# Mutating a nanobody against a bacterial DUF995 protein

The site on this bacterial DUF995 domain-containing protein posed a problem of mixed chemistry. Its strands carried aromatic and aliphatic side chains, while its loops presented prolines, aspartates and lysine. A binder had to cover nonpolar surface without stranding nearby charges and backbone groups away from water.

Target sequence: MKRMLLASAILALSAGAALADNLAGYYGNTVVITAPDGKVTKSKVNADKSYSSVLPDGTTTQGTWAWKDDKTACFTQVTPAPAADQAPACFAIDAHKVGDSWSTKTPDGKAEIKYSLVAG

Starting nanobody (VHH): DVQLVESGGGLVQAGGSLGLSCAASGTTLSNYDVGWYRQAPGKQREMVATSFGGFITFYADSAKGRFTISRDNAKNTVYLQMNSLKPEDTAVYYCNYAKRLSSSDYENYWGQGTQVTVSS

Structure prediction before any mutation:
């Protein structure tokens, strides 16, 4: 009887933590990233903890990702082999779904990096 | 506390090359997006090169094909290699470490600036 309240709290926490992760809408889909100079990177982030990116010059990178905290994901390149001193790249991740477009400002506030999440 | 120390500035002939470096202490480079900015006399500071999380690198039009940003996470240092320098590249160059907190808010750190002078 006393354990039912803990089960309810666990279910609420589980729904909030696991299913509401900020990458849930990205899995199996493509983030199209447009730099201020118009160059495009396309990235796929997958639920199996893999990712791939196609850079503006057409080259591909691949690797794995993991959460650093509830909002920050870190991406470790595997292919091509990273430089020996290359650390994972970490990003604050906002929740999005297919059809969303959004932007972030550059650190000087003068330009934007544009994003869209597209199916497939 | 975080401190950024720039070096490598100086006087160089037009057509020459110069390498800038920016060593960080009090933090870990892998936690930040990095950039180089410059300010010419009488002008506003402008972005020269930016690297976001190892996925996105972009350059100002004036720098494309001539400048290369890179990072060495083991040495906690970011670099700007400048080739084919022109008198118009004369400016104070600043490095920037930025951690995005939201779409338009950053935890920013700036170096003291290093003077680059390109003579004809």

All structures and binding effects here came from computed models of the complex, not from measurements. Numbering ran sequentially along each chain, without an antibody numbering scheme.

At the start, the nanobody's CDR2 lay against the target's strands and Pro36–Asp37 loop, and CDR3 lay along target Thr104 to Pro107. Every trial mutated the working design, the best nanobody so far, and was compared with it.

## Trial 1: Phe58His

Phe58His in CDR2 gave a predicted loss. The phenyl ring had packed against target Pro36 and Asp37, but with histidine the complex could not be modelled reliably. A smaller, more polar ring may have suited that loop less well.

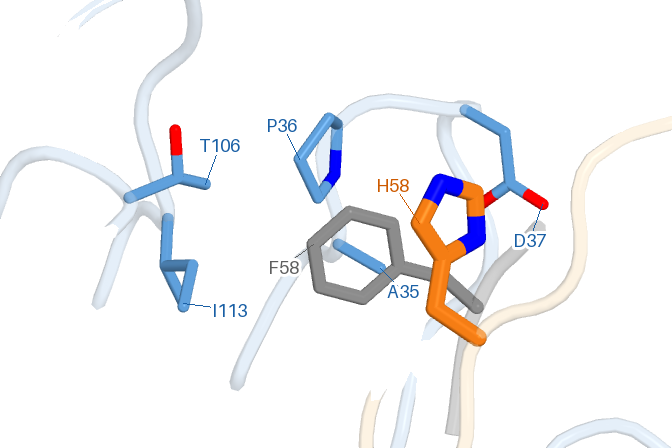
Phe58His near target Pro36 and Asp37, with the old side chain gray, the new one orange and target residues blue. The close-ups each come from a single predicted structure, whose polar contacts are dashed; the text goes by what most predictions agree on, which may be fewer bonds.

## Trial 2: Asn31His, Tyr106Arg, Asn108Ser

Asn31His in CDR1, with Tyr106Arg and Asn108Ser in CDR3, was disfavored by the calculation. Asn31 had hydrogen-bonded to target Lys68, while Asn108 only grazed target Pro107. Tyr106 had packed on target Lys105 and Pro107 and hydrogen-bonded to the Lys105 backbone. The variant's placement was too uncertain to show which mutation mattered.

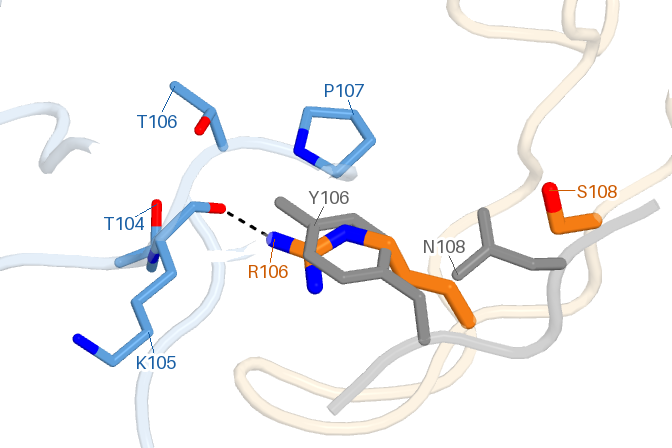
Tyr106Arg and Asn108Ser beside target Thr104 to Pro107.

## Trial 3: Ser30Tyr

Ser30Tyr in CDR1 left predicted affinity about the same. Serine had brushed target Ala87, Pro88 and Cys90, whereas tyrosine packed against target Lys68 and Cys90. The added contact brought no evident benefit, and serine stayed.

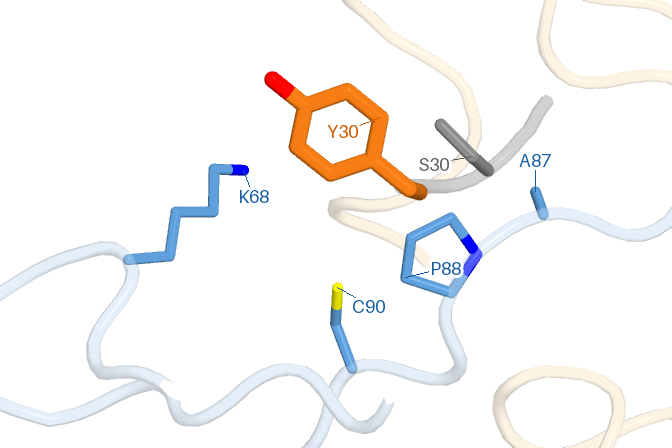
Ser30Tyr with target Lys68, Ala87, Pro88 and Cys90.

## Trial 4: Arg100Tyr

The calculation was essentially indifferent to Arg100Tyr in CDR3. Tyrosine still packed on target Thr104, but exchanged arginine's hydrogen bond to that residue for one to the target Lys105 backbone, which binder Tyr106 released. Binder Asn96 and Trp110 gained packing on target Pro107 as binder Phe52 lost it. These exchanges apparently cancelled, and arginine was retained.

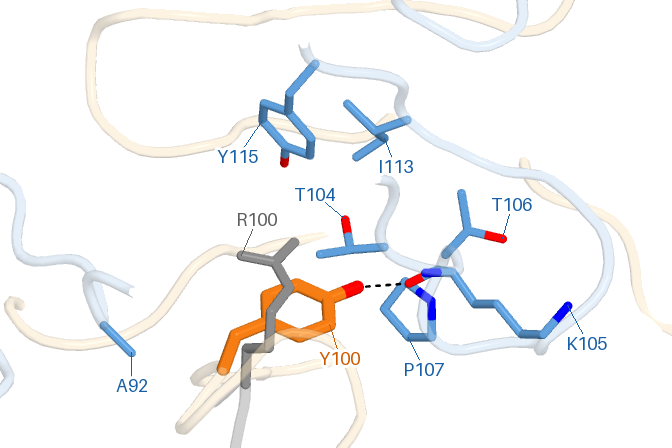
Arg100Tyr near target Thr104 to Pro107, Ile113 and Tyr115.

## Trial 5: Phe58Arg

With Phe58Arg, predicted affinity fell. Arginine might in principle have paired with target Asp37, but the model found no dependable binding arrangement. A flexible, charged side chain seemed a poor substitute for the ring against target Pro36.

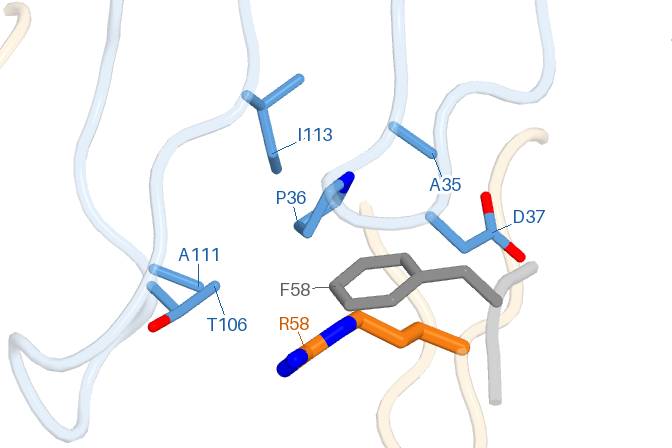
Phe58Arg with target Ala35, Pro36, Asp37 and Thr106.

## Trial 6: Gly54Thr, Ser103Ala

Gly54Thr in CDR2 and Ser103Ala in CDR3 together produced a predicted gain. Glycine had skimmed target Ala89, and threonine added only light contact with target Leu55 and Gln86. Binder position 103 went from loose contact to a backbone-to-backbone hydrogen bond with target Lys105, and binder Phe55 gained a backbone hydrogen bond to target Thr41.

Both loops may have become better seated, although neither mutation could be credited alone. Both entered the working design.

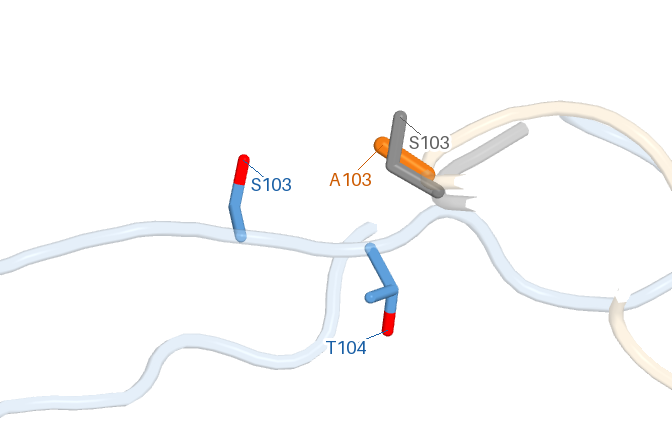
The binder's Ser103Ala beside target Ser103 and Thr104.

## Trial 7: Asp33Phe

The modelled interface improved with Asp33Phe in CDR1. Aspartate had made only marginal contact with target Phe91. Phenylalanine packed on target Pro107 and Ile113, taking over from binder Phe52, which now packed on target Cys90 and Phe91. Binder Phe55 also reached target Ala89.

Replacing a carboxylate with a ring in these nonpolar surroundings probably eased burial and extended the hydrophobic contact. Phe33 was carried forward.

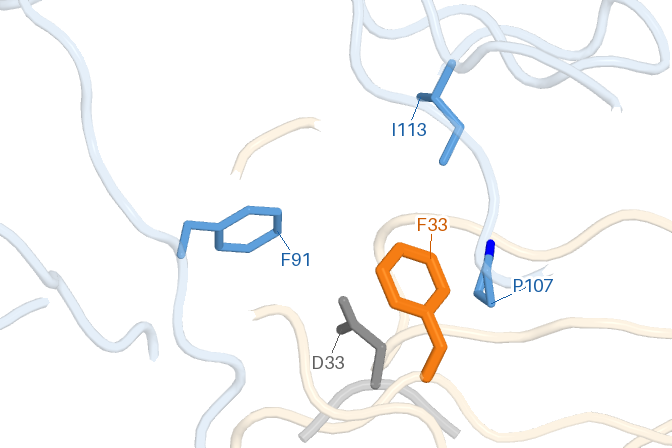
Asp33Phe with target Phe91, Pro107 and Ile113.

## Trial 8: Tyr106Ser

Tyr106Ser in CDR3 caused a large predicted loss. Tyrosine had lain along target Lys105, Thr106 and Pro107 and hydrogen-bonded to the Lys105 backbone, while serine made no consistent contact. Binder Ser104 also lost its packing on target Lys105, and binder Asp72 came close to the like-charged target Asp85. Serine was presumably too short to hold this stretch.

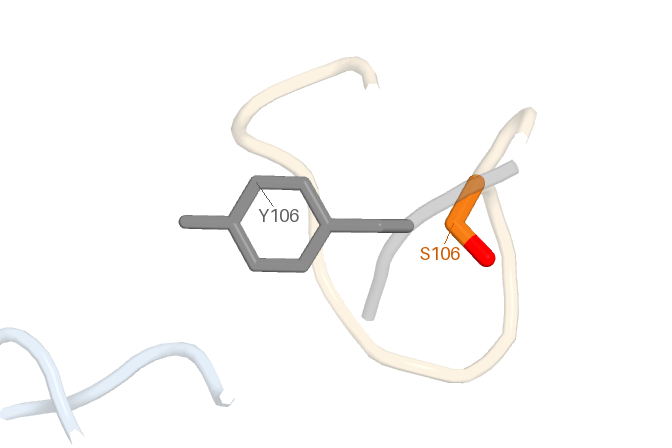
Tyr106Ser with the old binder laid onto the new pose, where no target residue was close enough to draw.

## Trial 9: Gly53Asn, Thr57Ile, Ser104Asp

Predicted affinity was lower with Gly53Asn and Thr57Ile in CDR2 plus Ser104Asp in CDR3. Unlike the lightly touching glycine, Asn53 packed on target Ala89 and hydrogen-bonded to the target Ala87 backbone. Asp104 kept serine's packing on target Lys105 and added a hydrogen bond to its backbone. Position 57 remained peripheral. These apparently useful contacts did not explain the loss.

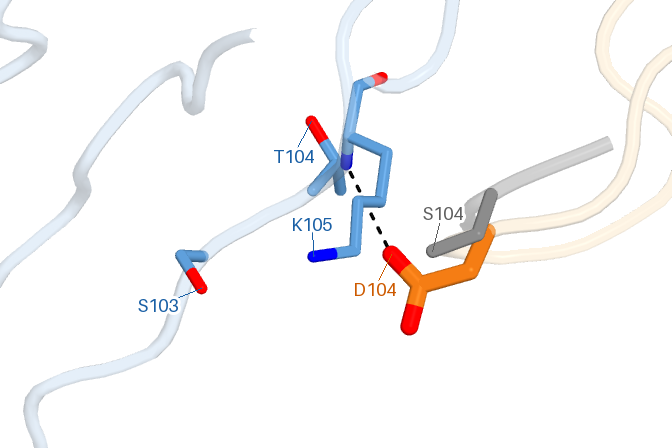
The binder's Ser104Asp beside target Ser103, Thr104 and Lys105.

## Trial 10: Phe33Ile, Phe58Leu, Asn96Pro

Phe33Ile, Phe58Leu and Asn96Pro, spread over the three CDRs, made no clear predicted difference. Ile33 preserved the packing on target Pro107 and Ile113. Phe58 had by then covered target Ala35, Pro36, Asp37 and Thr106, of which leucine kept only Ala35. Pro96 packed on target Pro107 and Asp108, where asparagine had scarcely made contact.

The nanobody shifted, and its Tyr37 hydrogen-bonded to target Asp108. Such gains may have offset the lost packing. None of the mutations was kept.

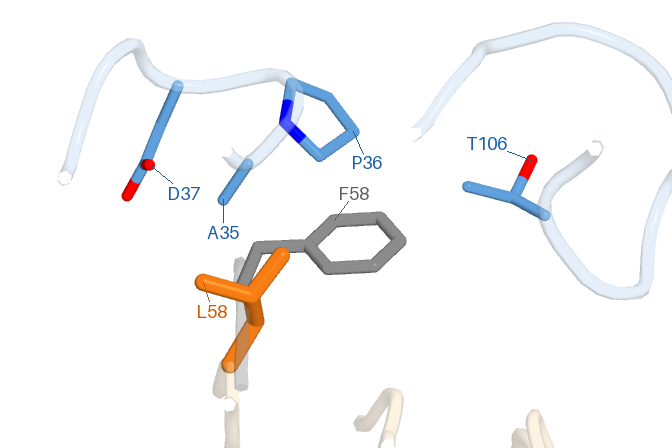
Phe58Leu with target Ala35, Pro36, Asp37 and Thr106.

## Trial 11: Phe55Leu, Asn108Asp

The modelled interface deteriorated with Phe55Leu in CDR2 and Asn108Asp in CDR3. Leucine retained the backbone hydrogen bond to target Thr41 and packing on target Phe91, but lost target Tyr51, Phe75 and Ala89. Binder position 108 lost its faint contact with target Pro107. Poorer filling of the aromatic patch was a plausible cause, though the added charge could have contributed.

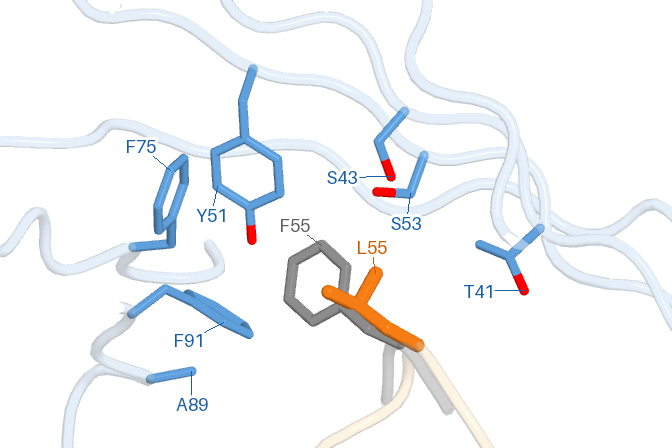
Phe55Leu among target Tyr51, Phe75, Ala89 and Phe91.

## Trial 12: Phe58Ser

Predicted affinity fell sharply with Phe58Ser. The packing on target Ala35, Pro36, Asp37 and Thr106 gave way to a complex with no reliable orientation. Together with histidine and arginine, serine suggested that this position needed nonpolar bulk.

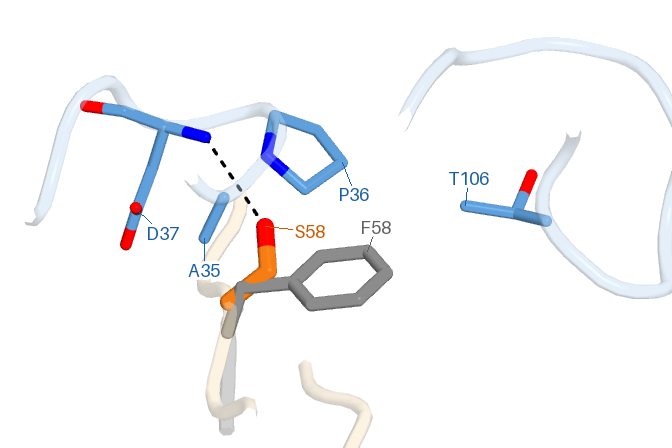
Phe58Ser near target Ala35, Pro36, Asp37 and Thr106.

## Trial 13: Ser104Gly, Tyr106Phe

The CDR3 pair Ser104Gly and Tyr106Phe brought a predicted loss. Glycine gave up serine's packing on target Lys105. Phenylalanine still covered target Thr106 and Pro107, but lost both the packing and the hydrogen bond at Lys105. The weakened hold on that lysine probably mattered, but the missing tyrosine hydroxyl could not be blamed separately.

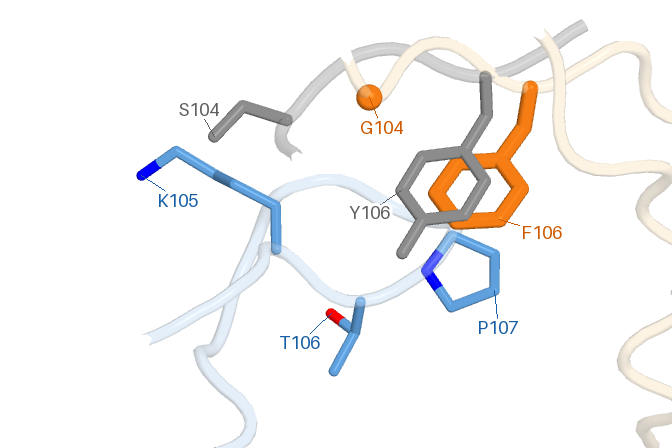
Tyr106Phe and Ser104Gly beside target Lys105, Thr106 and Pro107.

## Trial 14: Phe55Trp

Phe55Trp left predicted affinity roughly unchanged. The indole preserved phenylalanine's contacts and added a hydrogen bond to target Ser53, while binder Phe52 lost its packing on target Cys90. The aromatic patch apparently accommodated either ring, and the working design kept phenylalanine.

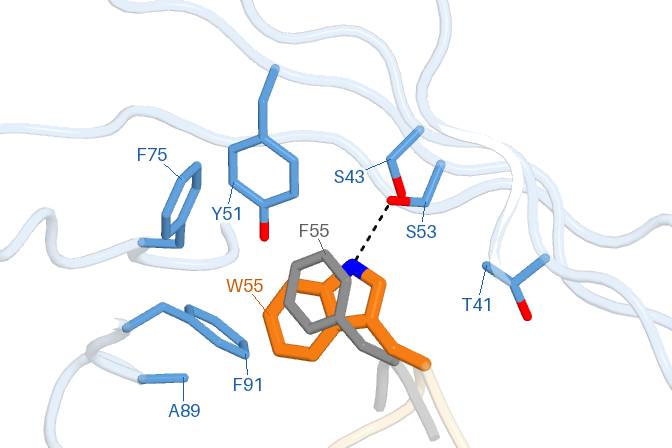
Phe55Trp with target Tyr51, Ser53, Phe75 and Phe91.

## Trial 15: Phe58Gln, Ala103Val, Ser104Phe

Phe58Gln, Ala103Val and Ser104Phe were strongly disfavored by the calculation. The original residues had held the target's Pro36 loop through position 58 and its Lys105 through positions 103 and 104. No trustworthy arrangement emerged for the variant. This fitted the earlier polar replacements of Phe58, although the bulkier CDR3 residues may also have interfered.

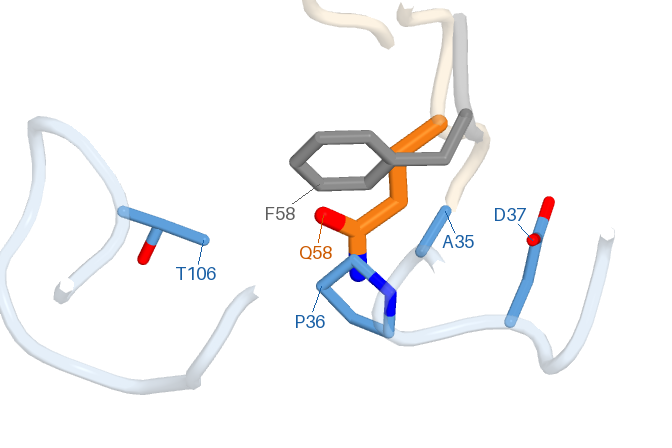
Phe58Gln laid onto the earlier design's pose, near target Ala35, Pro36, Asp37 and Thr106.

## Trial 16: Leu29Val, Phe55Trp, Thr57Ile

Predicted affinity rose substantially with Leu29Val in CDR1 plus Phe55Trp and Thr57Ile in CDR2. Position 29 had no persistent target contact before or after. Trp55 kept phenylalanine's contacts, and Ile57 brushed target Ala35 as well as Asp37 and Lys39. Binder Tyr59 gained a backbone hydrogen bond to target Asp37, and binder Asn73 packed on target Asp85.

These modest changes did not fully explain the gain. Trp55 alone had been neutral and Ile57 had appeared in a disfavored set, so the combination may have adjusted how the loops sat. All three mutations were adopted.

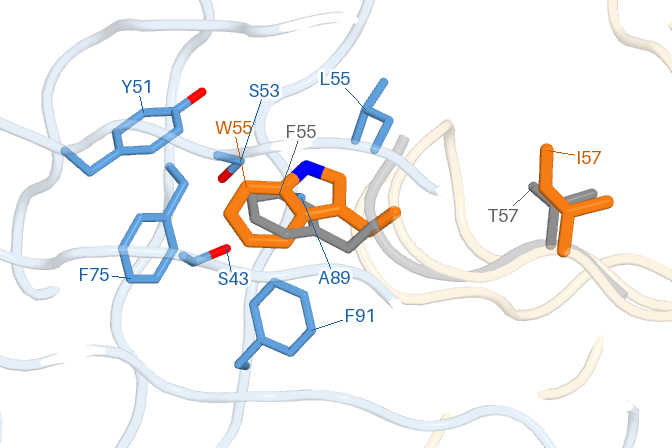
Phe55Trp and Thr57Ile, with target Tyr51, Ser53, Phe75 and Phe91.

## Trial 17: Asn96Met, Asn108Tyr

Asn96Met and Asn108Tyr in CDR3 led to a large predicted loss. Both asparagines had only grazed target Pro107. Both replacements packed on it, and Tyr108 hydrogen-bonded to its backbone. However, binder Arg45 and Tyr59 lost their backbone hydrogen bonds to target Lys110 and Asp37, respectively. The added bulk may have levered the nanobody away from those contacts.

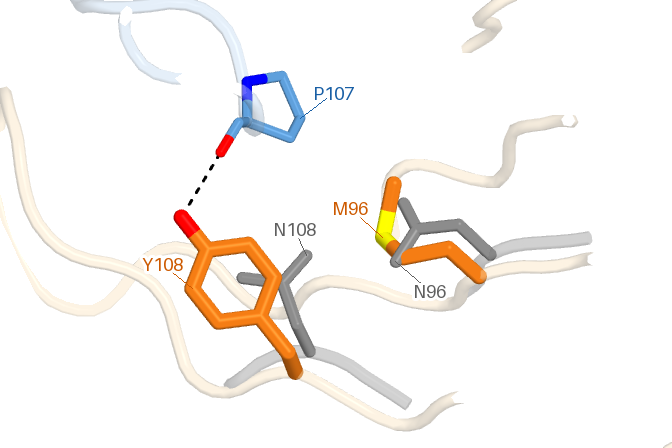
Asn108Tyr and Asn96Met around target Pro107.

## Trial 18: Phe52Ile, Thr54Ile, Trp55Phe

The modelled interface deteriorated markedly with Phe52Ile, Thr54Ile and Trp55Phe in CDR2. Ile52 still packed on target Phe91, and position 54 remained in light contact. Phe55 held target Thr41, Phe75 and Phe91 but lost Tyr51 and Ala89. Phenylalanine had reached both in earlier designs, so the altered neighbours may have changed its seating.

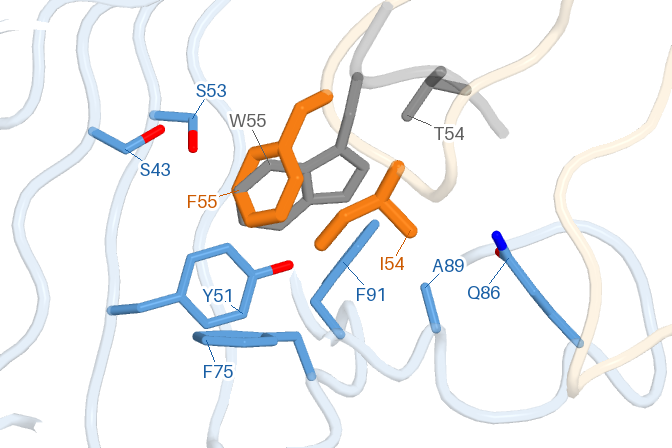
Trp55Phe and Thr54Ile near target Tyr51, Phe75, Gln86, Ala89 and Phe91.

## The resulting design and the target's preferences

The best design came from trial 16 and carried Leu29Val, Asp33Phe, Gly54Thr, Phe55Trp, Thr57Ile and Ser103Ala. The calculation favored it strongly over the start and modelled its interface with confidence.

Final nanobody: DVQLVESGGGLVQAGGSLGLSCAASGTTVSNYFVGWYRQAPGKQREMVATSFGTWIIFYADSAKGRFTISRDNAKNTVYLQMNSLKPEDTAVYYCNYAKRLSASDYENYWGQGTQVTVSS

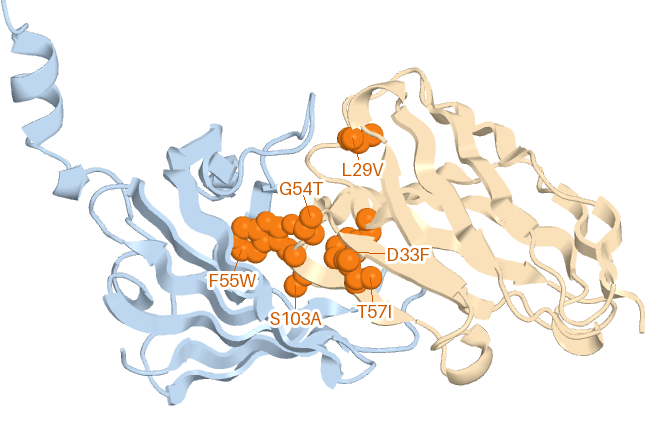
The final complex, with the target pale blue, the binder pale orange and side chains that differed from the start as orange spheres.

The predictions favored nonpolar side chains on several patches. Binder position 55 suited tryptophan or phenylalanine against target Tyr51, Phe75, Ala89 and Phe91, with binder Phe52 alongside. Position 33 suited a hydrophobic residue, rather than aspartate, against target Pro107 and Ile113. Position 58 suited phenylalanine against target Ala35 to Asp37, with leucine tolerated in a combination that shifted the nanobody.

Along target Lys105 to Pro107, the predictions favored binder Tyr106 for its ring and hydrogen bond, accompanied by the small Ala103 and Ser104. Backbone hydrogen bonds to target Asp37, Thr41, Lys105 and Lys110 completed the preferred arrangement.

The calculations argued against polar or charged residues at binder position 58, against shortening Tyr106 and, less certainly, against leucine at 55 or enlarging 96 and 108 together. Extra hydrogen bonds or packing did not by themselves raise predicted affinity, so the safer choice was to extend nonpolar coverage while preserving the established contacts.